Biochemist: The target is a bacterial SCP2 domain-containing protein: MKSEAAIQHYFNQYLPGFMGQPLIKNLLSLSATFWIEIVDQGCWSLTIEKGILTKVTQGVQAGAFGFRLDSETFLAVAQNTLSPQKSFFTGKTKISGNFYEALRTATALEEFFQRYPYPETTMEG

The starting nanobody, numbered sequentially along the chain, is: EVQLVESGGGLVQAGGFLRLSCELRGSTISSYDMAWFRQAPGKEREFVAGMNRGGTPSEFVKGRFTISRDNAKSTVYLQMSSLKPEDTAIYFCARIENVEGDGGFFVLAYWGRGTQVTVSS

Structural biologist: Every structure and binding verdict here comes from computation rather than experiment.

Biochemist: Binder residues Asn98 and Ala109, in CDR3, have no steady target contact. Can I order Asn98Gln/Ala109Leu without worrying about losing binding?

Structural biologist: Yes, predicted binding improves, making this the incumbent, our running best. The pose shifts, Leu109 packs against target Phe89, and Gln98 grazes target Phe99. Leucine plausibly covers an aromatic surface that alanine cannot reach, though neither mutation is tested alone.

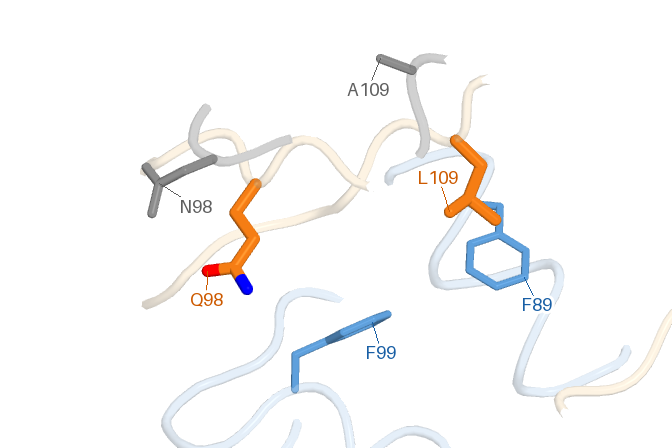
Asn98Gln/Ala109Leu near target Phe89 and Phe99, with old side chains gray, new ones orange and target residues blue. Dashes in these pictures mark polar contacts in a single prediction; a bond that most other predictions lack is treated as absent in the text.

Biochemist: Binder Phe106, also in CDR3, rests on target Gly91. Any binding benefit from Phe106Trp?

Structural biologist: None, it's a predicted liability. Trp106 reaches target Gly91 and Lys94, but its binder neighbors Phe105 and Val107 lose target Phe99 and Phe89, respectively. In this pose, the larger ring may displace them.

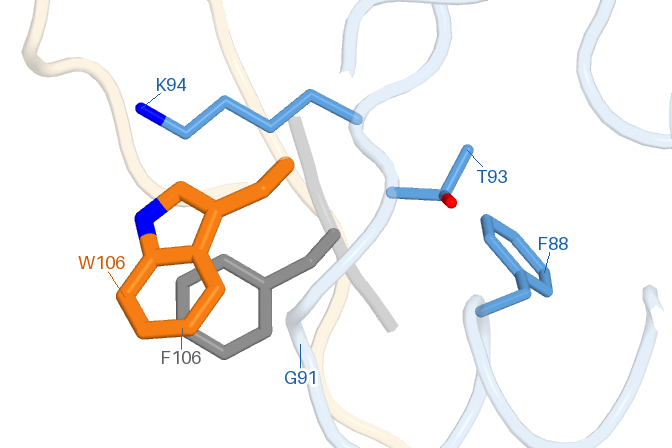
Phe106Trp with target Phe88, Gly91, Thr93 and Lys94.

Biochemist: Binder Gly50, in CDR2, just brushes target Tyr100. True or false: Gly50Ser strengthens binding.

Structural biologist: False; predicted binding gets far weaker, and no reliable pose emerges. Even a small side chain may crowd that tyrosine or disturb the binder's backbone.

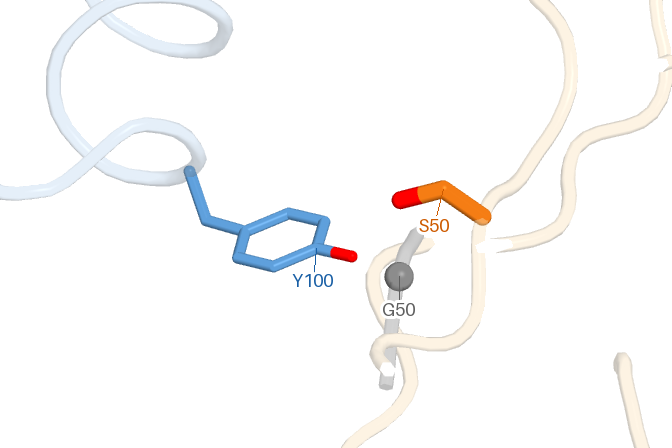
Gly50Ser beside target Tyr100.

Biochemist: Binder Ser58, in CDR2, lies against target Tyr100, while CDR3's Leu108 has no steady partner. Statement: Ser58Tyr/Leu108Lys would impair recognition. True?

Structural biologist: Not true; predicted recognition stays about steady, and the incumbent remains. Tyr58 covers target Tyr100 and Leu103, while Lys108 finds no partner. The pose shifts, giving binder Glu44 a salt bridge to target Lys86 but costing binder Met34 and Met51 their backbone hydrogen bonds to Tyr100. Gains and losses seem to cancel.

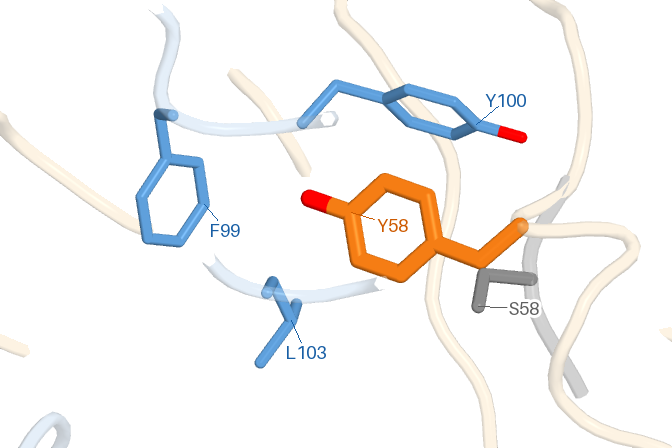
Ser58Tyr with target Phe99, Tyr100 and Leu103.

Biochemist: Binder Gly101, in CDR3, grazes target Lys94. Does Gly101Asp make the binder stickier?

Structural biologist: No, it's about equally sticky in the prediction, so it isn't kept. Asp101 forms a salt bridge with Lys94, but binder Asp102 loses its backbone hydrogen bond to that lysine, probably an even trade.

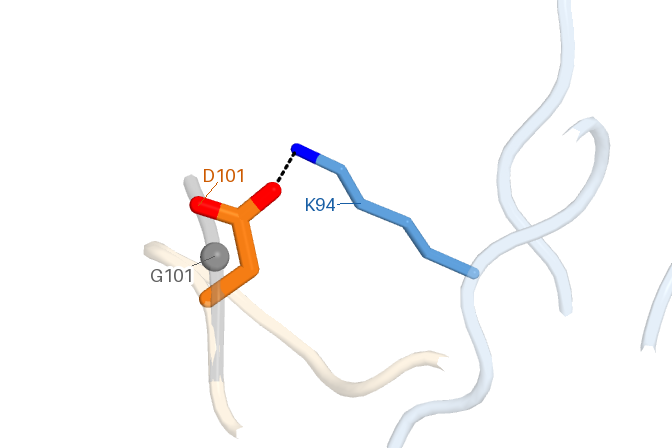
Gly101Asp beside target Lys94.

Biochemist: Binder Phe105, in CDR3, packs against target Ile95 and Phe99 and pairs backbone to backbone with Ile95. Is binding preserved, improved, or reduced following Phe105Arg?

Structural biologist: Improved, as modelled, and this becomes the incumbent. Arg105 makes a backbone hydrogen bond to target Ser96. The pose shifts, bringing binder Asp33, Phe37 and Glu44 onto target Tyr100, Phe99 and Lys86, respectively, and ending a like-charge encounter between binder Lys62 and target Arg104. The benefit probably comes from this reseating more than from arginine's own contact.

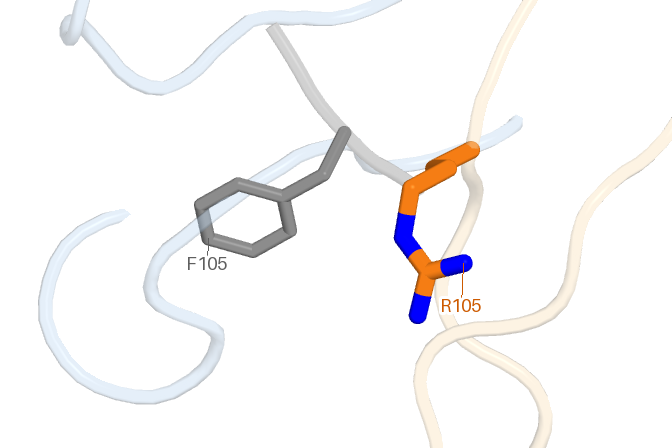
Phe105Arg, with no target residue close enough to be drawn.

Biochemist: Binder Phe106 now lies across target Arg68, Lys94, Ile95 and Ser96. Can I order Phe106Met without worrying about losing binding?

Structural biologist: No, predicted binding drops sharply. Met106 retains only Lys94, the pose shifts, and binder Gln98 and Arg105 lose their hydrogen bonds to target Gly97 and Ser96. A flexible chain seems a poor substitute for a flat ring across these strands.

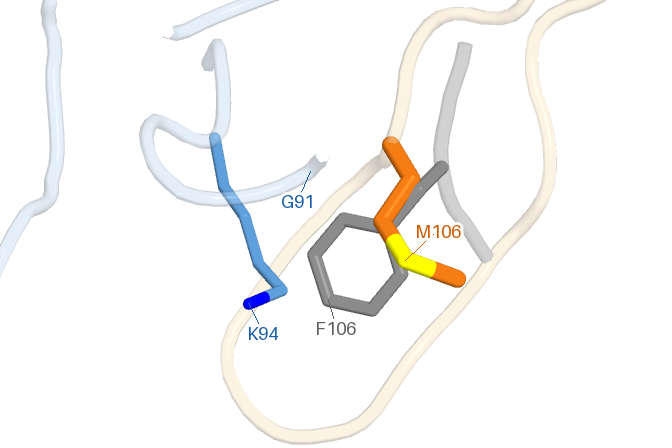
Phe106Met with target Gly91 and Lys94.

Biochemist: Binder Ser31, in CDR1, and Gly101 have no steady contacts here, while Phe106 covers those strands. Any binding benefit from Ser31Leu/Gly101Asp/Phe106Trp?

Structural biologist: Yes, a predicted benefit, and all three are carried forward. Asp101 bridges to target Lys94, Trp106 keeps phenylalanine's partners and adds target Trp35, and Leu31 has no steady contact. Neither Asp101 nor Trp106 helps alone in the earlier pose, so the reseated loop may suit them better, though credit cannot be divided.

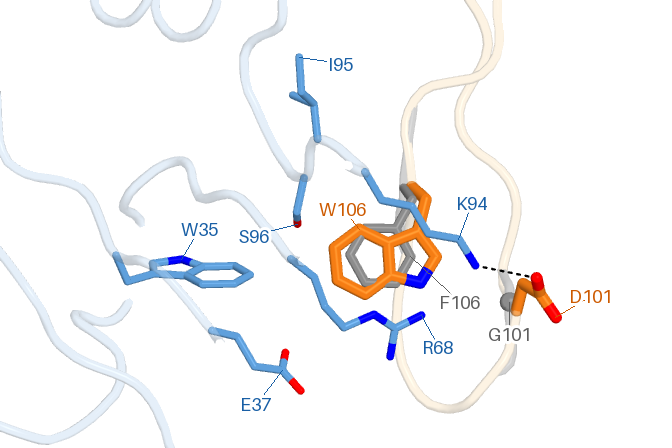
Gly101Asp and Phe106Trp with target Trp35, Glu37, Arg68, Lys94, Ile95 and Ser96.

Biochemist: Binder Gly50 still brushes target Tyr100, and CDR3's Asp102 holds target Arg68 through packing, a salt bridge and a backbone hydrogen bond. True or false: Gly50Arg/Asp102Tyr strengthens binding.

Structural biologist: False; expected binding is far weaker, with no trustworthy pose. Tyrosine removes the charge that complements Arg68, and arginine adds bulk where even serine is poorly tolerated. Either could be responsible.

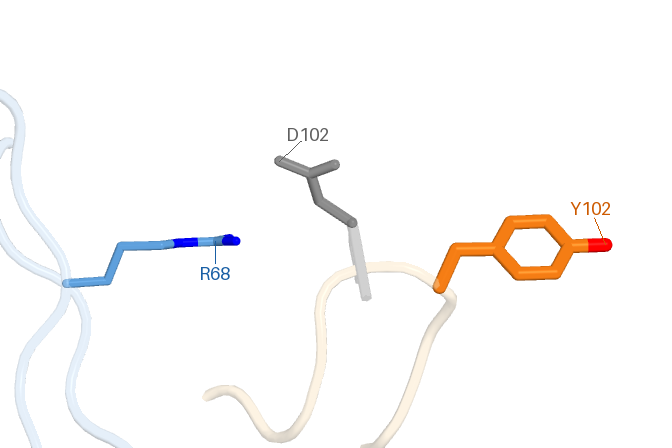
Asp102Tyr laid onto the incumbent's pose beside target Arg68.

Biochemist: Alongside those Gly50 and Asp102 contacts, binder Arg105 has its backbone hydrogen bond to target Ser96. Statement: Gly50Tyr/Asp102Asn/Arg105Lys would impair recognition. True?

Structural biologist: True, recognition is predicted to suffer. Lys105 keeps the bond, but neutral Asn102 lets go of target Arg68. Tyr50 packs against target Phe99 and Tyr100, while binder Asp33, Met34 and Met51 lose hold of Tyr100. The added ring may be displacing better contacts.

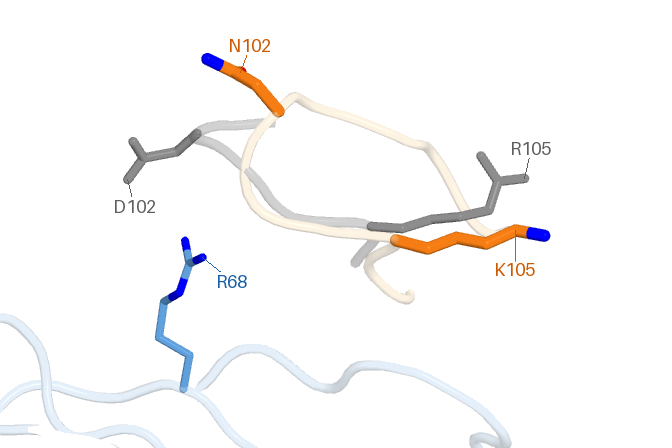
Asp102Asn and Arg105Lys with target Arg68.

Biochemist: Binder Asp33, in CDR1, packs against target Tyr100, which CDR2's Asn52 only grazes. Does Asp33Gly/Asn52Tyr make the binder stickier?

Structural biologist: No, it's predicted to be much less sticky. Tyr52 now leans on Tyr100, while Gly33 hardly reaches it. The new ring apparently cannot replace aspartate's support, though that exchange alone hardly explains so large a drop.

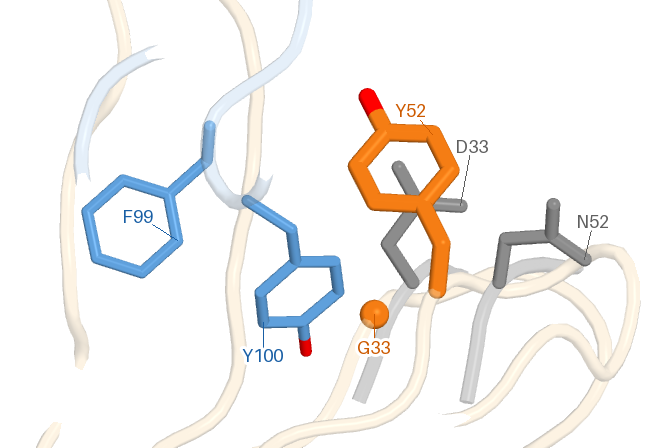
Asp33Gly/Asn52Tyr with target Phe99 and Tyr100.

Biochemist: Binder Val107, in CDR3, pairs its backbone with target Ile95 and packs against Ile95 and Phe99. Binder Leu109 touches target Phe88 and Phe99, and Gly50 brushes target Tyr100. Is binding preserved, improved, or reduced following Gly50Glu/Val107Tyr/Leu109Ile?

Structural biologist: Greatly reduced in the prediction, with no dependable pose. Tyrosine may be too large for valine's niche, but filling position 50 could be enough by itself.

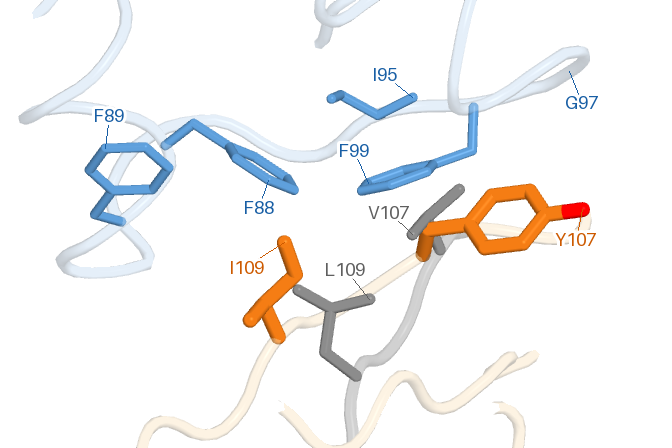
Val107Tyr and Leu109Ile with target Phe88, Phe89, Ile95, Gly97 and Phe99.

Biochemist: Binder Ile96, in CDR3, sits against target Phe99 and Tyr100. Can I order Ile96Leu without worrying about losing binding?

Structural biologist: No, computed binding drops. Leu96 touches the same rings, so the contacts don't explain it. Isoleucine's branch near the backbone may give a snugger fit.

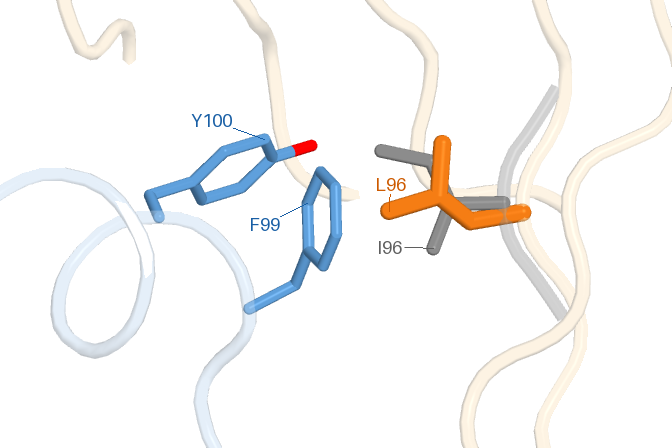
Ile96Leu with target Phe99 and Tyr100.

Biochemist: Binder Asn52 skims target Tyr100, and Leu109 rests on target Phe88 and Phe99. Any binding benefit from Asn52Ile/Leu109Ile?

Structural biologist: None, it's a severe predicted liability, leaving no convincing pose. Asn52 may help shape CDR2, or isoleucine may fit the phenylalanines less well than leucine. This pair cannot tell us which.

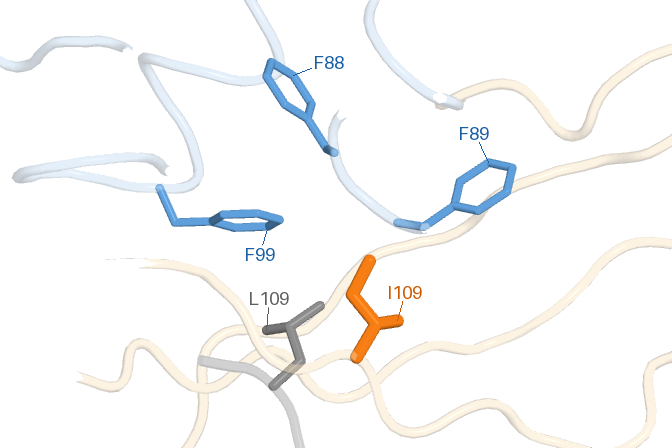
Leu109Ile with target Phe88, Phe89 and Phe99.

Biochemist: Binder Asp33 and Ile96 both touch target Tyr100, and Ile96 also meets Phe99. True or false: Asp33Trp/Ile96Trp strengthens binding.

Structural biologist: False; modelled binding gets much weaker. Both tryptophans keep those partners, and Trp96 even adds a hydrogen bond to Tyr100. The contacts don't account for the loss, but two large rings could strain the fit.

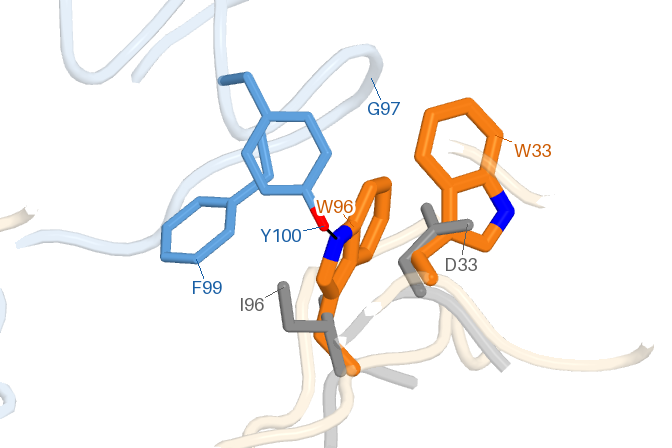
Asp33Trp/Ile96Trp with target Gly97, Phe99 and Tyr100.

Biochemist: Binder Asn52 grazes target Tyr100, Trp106 spans the strands around target Trp35, and Val107 holds target Ile95 and Phe99. Statement: Asn52Tyr/Trp106Tyr/Val107Ile would impair recognition. True?

Structural biologist: True, predicted recognition is badly impaired, and the binder sits differently. Tyr52 moves to target Lys86, Phe89 and Thr90, Tyr106 just skims target Thr107, and Ile107 lands on target Tyr100, Leu103, Arg104 and Thr107. Losing CDR3's grip on the strands probably matters, but no single mutation can be blamed.

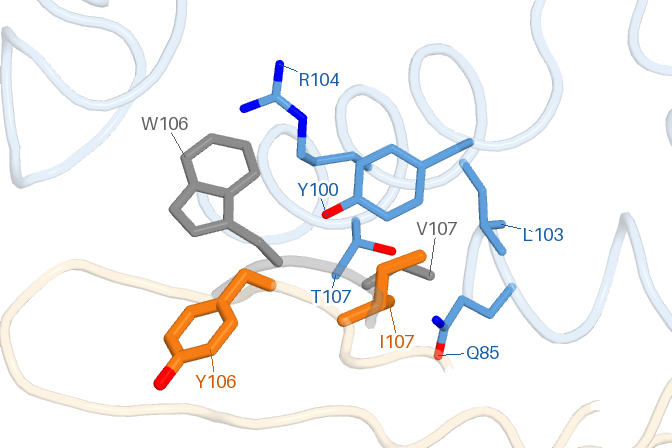
Trp106Tyr and Val107Ile with target Gln85, Tyr100, Leu103, Arg104 and Thr107.

Biochemist: Binder Gly50 lightly touches target Tyr100, while Val107 nestles against target Ile95 and Phe99. Does Gly50Trp/Val107Phe make the binder stickier?

Structural biologist: No, far less sticky by prediction, and no credible pose appears. Both mutations put large rings where space is probably limited.

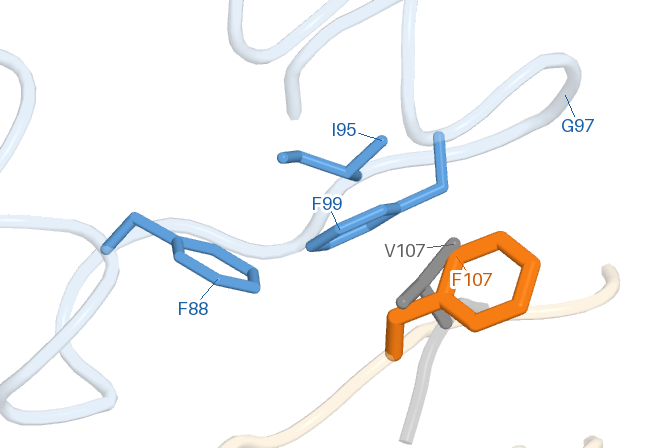
Val107Phe with target Phe88, Ile95, Gly97 and Phe99.

Biochemist: Which design comes out best overall?

Structural biologist: The incumbent carrying Ser31Leu/Asn98Gln/Gly101Asp/Phe105Arg/Phe106Trp/Ala109Leu. It is predicted to bind far better than the start, with a confidently modelled interface. Its sequence is: EVQLVESGGGLVQAGGFLRLSCELRGSTISLYDMAWFRQAPGKEREFVAGMNRGGTPSEFVKGRFTISRDNAKSTVYLQMSSLKPEDTAIYFCARIEQVEDDGGRWVLLYWGRGTQVTVSS

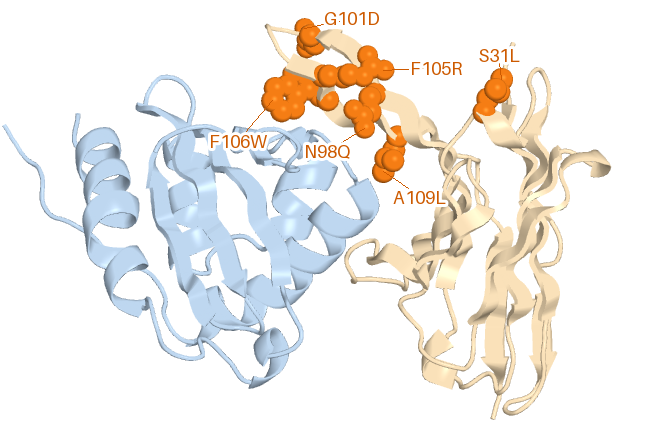
The whole final complex, target pale blue and binder pale orange, with side chains that differ from the start as orange spheres.

Biochemist: What does this target want from a binder?

Structural biologist: The predictions favor closely fitted hydrophobic side chains on its helical aromatics, Phe88, Phe89, Phe99 and Tyr100. The binder supplies Ile96, Val107 and Leu109, supported by framework Phe37, Phe47 and Trp111. Target Tyr100 also takes backbone hydrogen bonds from binder Met34 and Met51, with Asp33 alongside and glycine at 50 apparently leaving room.

On the target's strands, they favor a broad aromatic at binder 106, backbone pairing between binder Val107 and target Ile95, and acidic residues at binder 101 and 102 facing target Lys94 and Arg68. Arginine at binder 105 seems to help seat the loop.

Avoid a side chain at binder 50, methionine at 106 and even leucine at 96. Changes at 33, 52, 102 and 107, or isoleucine at 109, also look risky, though that evidence comes only from combinations. Extra bulk that adds a contact often fares worse in these predictions, so check what its neighbors give up.